# Designing a minibinder against a Methanosphaera DUF6398 protein

The target was a DUF6398 domain-containing protein from an unclassified Methanosphaera.

Target sequence: MLKQTISQKENKLIELVSGFCDEKLYEEYKKLSIKMVKKLGRKRDIPFKRGKLEIWASGVIYALAQINFLFDKSFEPYSSPSEICKYFSTKKSTTANKALDIRKLLNLRVGDDEFSTHDMKGFVGNQNDLTYVRSRDGAKSDAMLKMIGDIFNQLYQNRK

Starting binder: MSLLEKLIKKAKSEKQKEFVRELYEHLKGRFGEFTDEQIKEIIELSLKALEKIKDAAEGMSPEEYANLLLMMVQREYKKYMKQ

This is the structural model for those sequences.
Amino acid sequence: MLKQTISQKENKLIELVSGFCDEKLYEEYKKLSIKMVKKLGRKRDIPFKRGKLEIWASGVIYALAQINFLFDKSFEPYSSPSEICKYFSTKKSTTANKALDIRKLLNLRVGDDEFSTHDMKGFVGNQNDLTYVRSRDGAKSDAMLKMIGDIFNQLYQNRK
Amino acid sequence: MSLLEKLIKKAKSEKQKEFVRELYEHLKGRFGEFTDEQIKEIIELSLKALEKIKDAAEGMSPEEYANLLLMMVQREYKKYMKQ
């Protein structure tokens, strides 16, 4: 049984994410997926040197989906979590956990400058324009309500 | 029917109804900052944002979900004002 090099694993991972994007998505998602694989491959401890490459591929697509509203039917394009997992023959819980790992490794957020689609950037602007929660304490219900109020107070004051 | 009761009727789940009650109480408690019409507008846009992100939240942490909501609320307002 041939032992795969890190370069061979990266190339196979690129092939896997490209295949999904060619079949179910489009060129921009393909480019973002390849960029994400390459960024992971530049880590000092390369994360995909271990584990099934199909799980890593599904995790990359899932992470991009989460930050670009792919799972929201009111947006186009749309793909379900189940569609990704079916294509790669992975369990949803395994893929979601891998996607969380990737988001942590790359510090990904909705509105990310590097991994947001063009449509998403035009929709929300860059991260510097966004009001958002920076900590777990800020995610609590009362803090979120206050931030909504603060956002609209500012928006109404800027209105002519 | 009160403004709060009208807004609660627009919510599609018990979780959304609780959100409407809490947001309404918060906005009314911010003395002099919002008219009743502004409170209506804020809550309606926030409900639209909640509805649009409800299926996208799978696998998100509370922090990620809060940021998704805040971004979507801002997006709904910008869309509403551009016409």

Every structure and binding outcome here was computed, and none was measured.

## Helix 4 and its neighbours

The first candidate combined F19->L and L68->R. Binder F19, in helix 2, had rested against target I148, and L68, in helix 4, against target F69. Relative to the baseline, then the starting design, the pair made for a poorer predicted binder, with no reliable placement on the target. A smaller side chain at 19 or a charge at 68 could have spoiled hydrophobic packing, but their effects could not be separated.

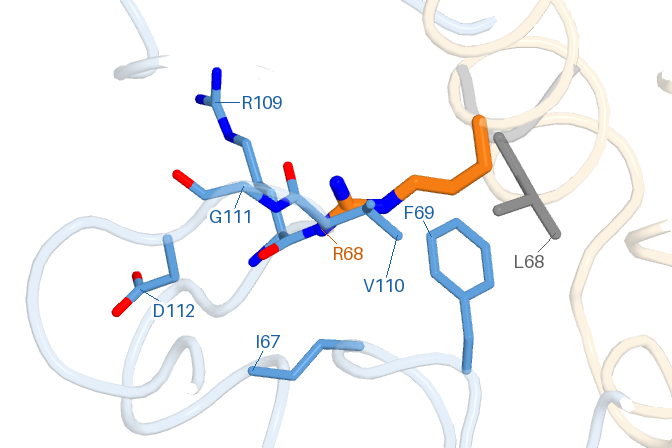
L68->R overlaid on the earlier pose near target F69, R109 and V110, with the old side chain gray, the new one orange and target residues blue. These views use one predicted model apiece and draw its polar contacts as dashes; the text counts only contacts that most of the models share.

Next came E63->A, at a helix 4 glutamate that lay against target S135. Per the model, binding moved downward, and the pose became uncertain. The long acidic side chain may have contributed more than that modest contact suggested.

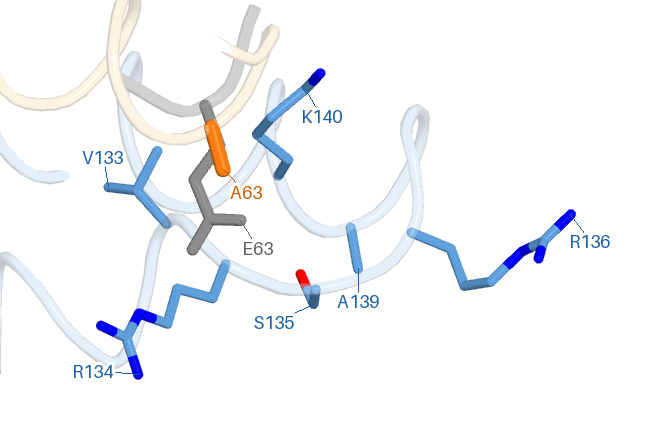
E63->A beside target R134, S135 and R136.

N67->I replaced a helix 4 asparagine that touched target Y132 and V133 and hydrogen-bonded to the V133 backbone. With isoleucine in place, predicted binding was about the same as for the baseline, which was retained. I67 leaned on target V110 and binder M71 reached target F123, while the binder's E58 and G59 lost backbone hydrogen bonds. New packing may have offset the lost polar contacts.

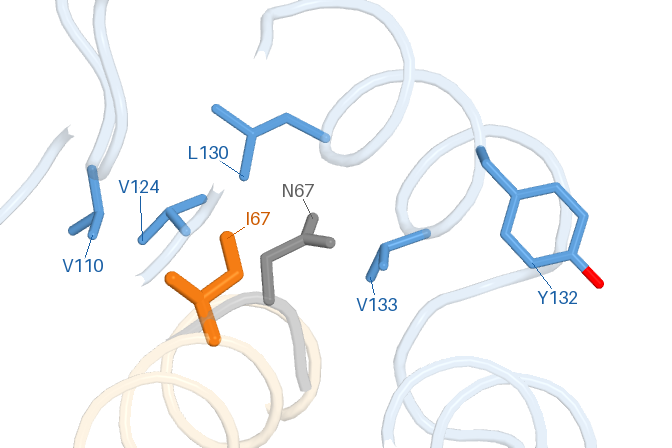
N67->I among target V110, Y132 and V133.

## Helix 3 and the target loop around D72

The next candidate paired F31->G, at a loop position with no persistent target contact, with K52->R, at a helix 3 lysine that only grazed target D72 and S74. Together they made a better predicted binder, which became the baseline. G31 still made no lasting contact, while R52 formed a salt bridge with D72 and a hydrogen bond to S74. Arginine's broad guanidinium group plausibly suited these partners, although the glycine could also have contributed.

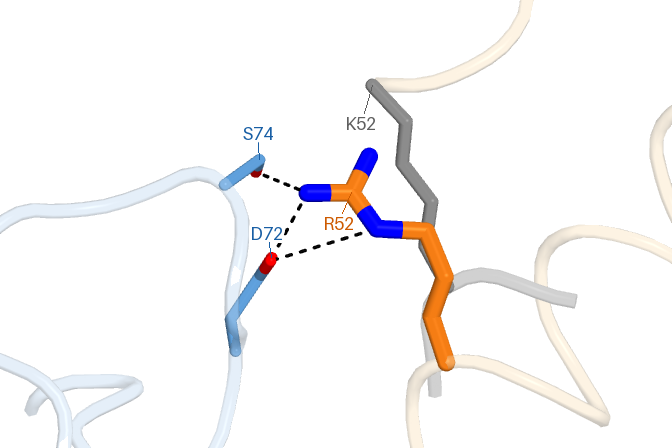
K52->R beside target D72 and S74.

R52->K then restored the lysine, giving up the arginine's bonds to D72 and S74, alongside Q74->M, at a helix 4 glutamine lying against target L130 and I151. Modelled binding moved neither up nor down, so the baseline stood. K52 merely rested on S74, while M74 kept the glutamine's partners and added target L155. Extra hydrophobic contact might have balanced the missing salt bridge, or both changes might have mattered little.

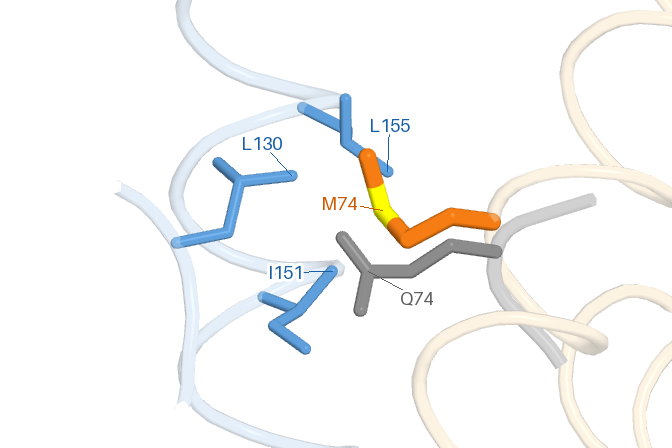
Q74->M near target L130, I151 and L155.

## The binder's loops and helix ends

F34->Y and E58->L altered separate loops. Binder F34 had nestled among target G149, F152, N153 and Y156, while E58 made a salt bridge with target K92 and a backbone hydrogen bond to Q66. With both in place, predicted binding was much weaker than for the baseline, and no dependable pose emerged. The added hydroxyl may have crowded a snug site, the lost charge pair may have mattered, or both.

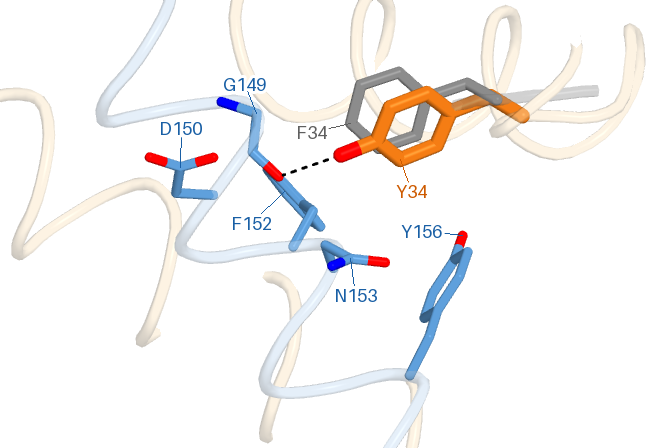
F34->Y among target G149, F152, N153 and Y156.

Another candidate joined F19->I, at the phenylalanine against target I148, with A56->K, at a helix 3 alanine whose backbone hydrogen-bonded to target Q66. Relative to the baseline, this was a far poorer predicted binder, and the model could not settle on its position. Both candidates that replaced F19 had now lost ground, hinting that the ring was useful, but each carried a second change.

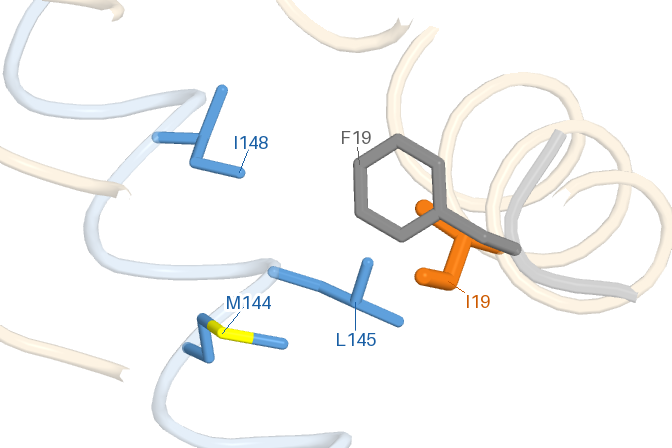
F19->I overlaid on the earlier pose near target M144, L145 and I148.

## The middle of helix 4

M71->I changed a binder methionine that sat against target F69, V110 and F123. Per the model, binding rose sharply, and this became the baseline. I71 kept V110 and met target Y132, although binder R52 lost its hydrogen bond to S74. A compact, branched side chain probably fitted this hydrophobic patch with less freedom to give up than flexible methionine.

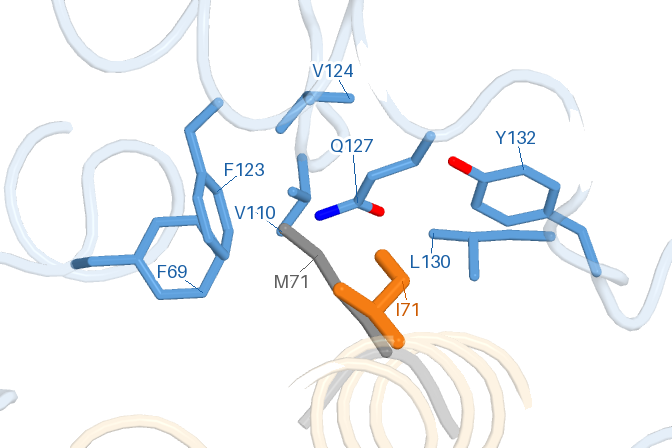
M71->I among target F69, V110, F123 and Y132.

N67->I was tried again on this baseline, where the asparagine still touched target V133 and bonded to its backbone. With the change in place, predicted binding was much weaker. I67 contacted target V110, L130 and R134, while the binder lost its E58 salt bridge to target K92 and its A56 backbone bond to Q66. The same change had been neutral earlier, so context evidently mattered. Perhaps isoleucines at 67 and 71, a helical turn apart and both against V110, shifted the binder's seating.

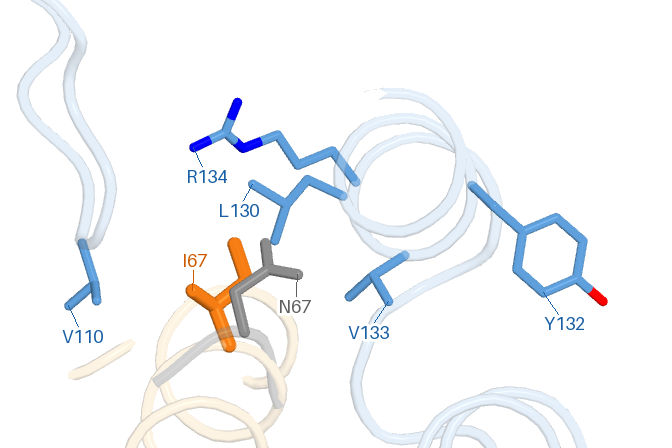
N67->I near target V110, L130, V133 and R134.

## Helix 3 and the loop that follows it

G59->D put a side chain on a loop glycine whose backbone hydrogen-bonded to target R103. It made a far poorer predicted binder than the baseline. D59 bonded to target Y62 and touched A96, but the R103 bond disappeared and binder D55 left target P81. The loop may have needed glycine's backbone freedom more than any new contact.

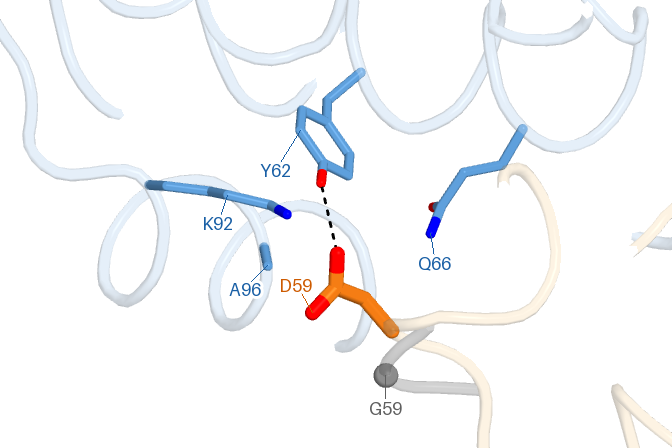
G59->D near target Y62, Q66, K92 and A96.

R52->Q exchanged the binder arginine paired with target D72 for a neutral amide. Modelled binding fell steeply from the baseline. Q52 only brushed D72 and S74, and the distant salt bridge between binder E41 and target R159 was also lost. Since lysine had been tolerated, albeit alongside another change, positive charge here seemed more important than arginine itself.

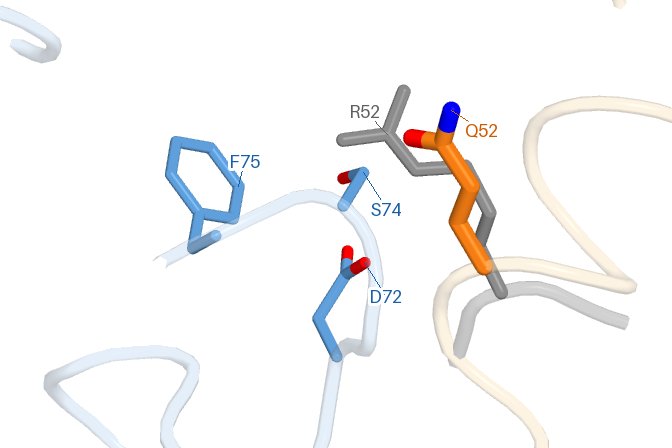
R52->Q beside target D72, S74 and F75.

## Helix 2

E22->Y replaced a binder glutamate that hydrogen-bonded to target S141. With tyrosine in place, predicted binding was far weaker than for the baseline, and the complex had no convincing arrangement. A bulky ring may have fitted poorly at this polar edge.

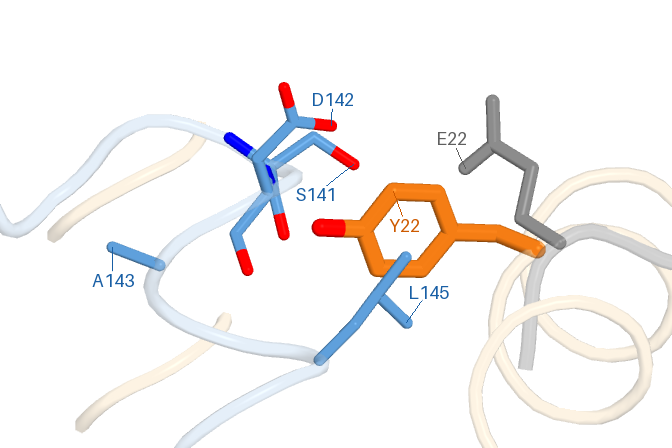
E22->Y overlaid on the earlier pose near target S141, D142 and L145.

L27->Y enlarged a binder leucine that scarcely reached target G149. Relative to the baseline, it made a much poorer predicted binder, without a trustworthy pose. So slight a contact did not explain the result; tyrosine may have disturbed the binder's own packing.

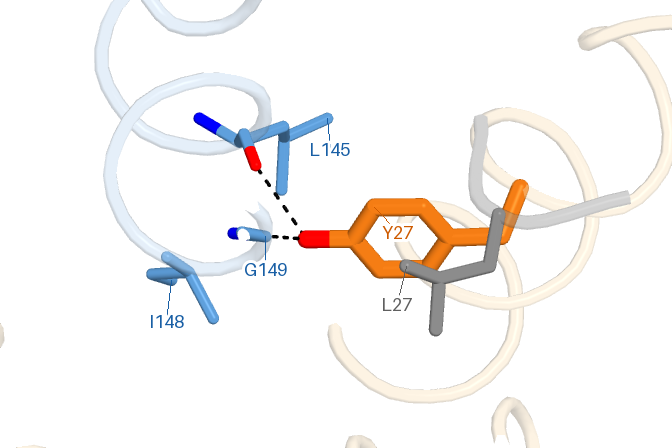
L27->Y near target L145, I148 and G149.

## Charged residues in and before helix 4

E63->Y altered the binder glutamate that by now formed a salt bridge with target R109 and touched A139. Per the model, binding dropped far below the baseline. Y63 bonded to the backbone of target V133 and lay against V133, S135 and R136, but the salt bridge was gone. Together with the earlier alanine result, this suggested that an acid suited these arginine-rich surroundings.

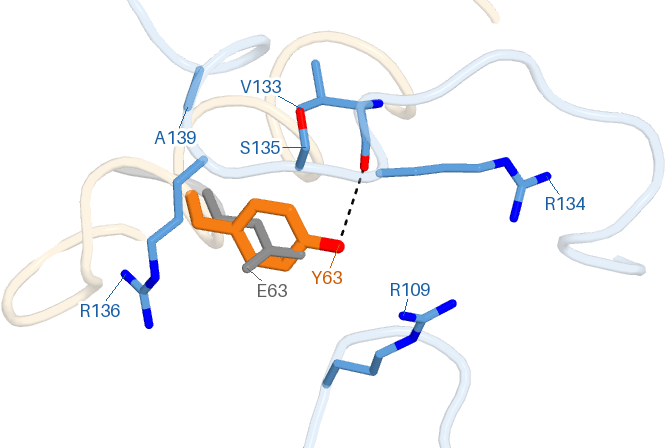
E63->Y among target R109, V133, S135 and R136.

E58->K reversed the charge of the loop residue that paired with target K92 and made a backbone bond to Q66. With lysine in place, predicted binding was much weaker than for the baseline. K58 found no stable partner, and binder D55 and A56 lost their contacts with target P81 and Q66. Losing the attraction to K92 probably unseated the loop, which would also fit the earlier leucine candidate.

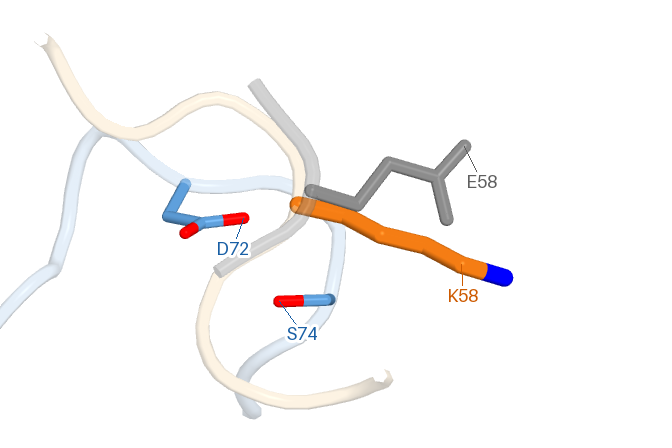
E58->K with the old binder overlaid on the new pose, near target D72 and S74.

R75->A shortened a helix 4 arginine that lay against target F123 and Q127 and hydrogen-bonded to the F123 backbone. It made a far better predicted binder than the baseline and was kept. A75 still touched F123, and its backbone bonded to Q127. Binder I71 gained both as neighbours, and R52 recovered its bond to target S74. Removing the long side chain probably let the helix settle more snugly, and alanine also favors helical structure.

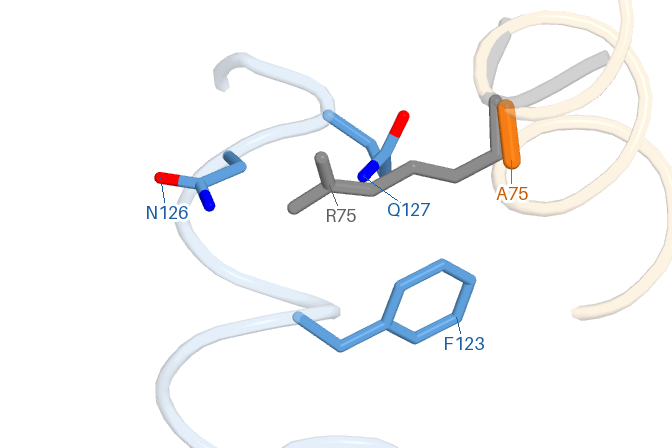
R75->A beside target F123, N126 and Q127.

## What the target wants from a binder

The best design carried F31->G, K52->R, M71->I and R75->A. Its predicted binding was far better than the starting design's, with a confidently modelled interface.

Final binder: MSLLEKLIKKAKSEKQKEFVRELYEHLKGRGGEFTDEQIKEIIELSLKALERIKDAAEGMSPEEYANLLLIMVQAEYKKYMKQ

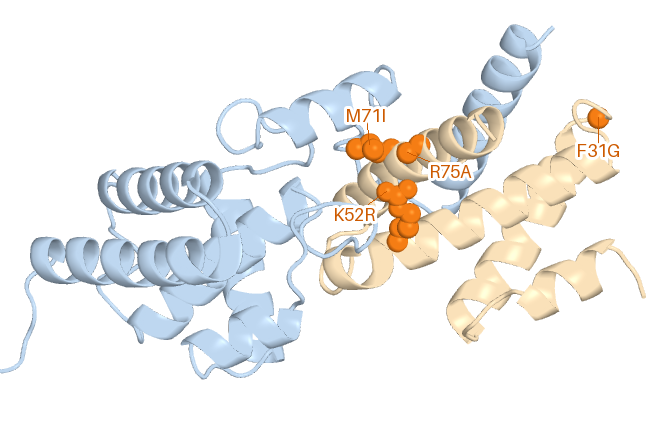
The final complex, with the target pale blue, the binder pale orange and the side chains that differ from the start as orange spheres.

The predictions favored a broad hydrophobic face against the target helix bearing M144, L145, I148, I151, F152 and Y156. Binder F19, L23, F34, I42, L45, L69, L70, V73 and Y77 supplied much of it, although none was tested alone. Beside it, binder L68 and M72 covered target F69. The clearest gains came from compact side chains facing target V110, F123 and Q127: isoleucine at binder position 71 and alanine at 75.

Around this core, the predictions favored complementary charges, with a basic residue at binder 52 for target D72 and acids at 58 and 63 for target K92 and R109. They also favored keeping glycine at 59 and, once I71 was present, asparagine at 67. They argued against removing or reversing those charges, and against tyrosine at binder 22, 27 or 63. New contacts were a poor guide on their own, since several changes made them and still lowered predicted binding.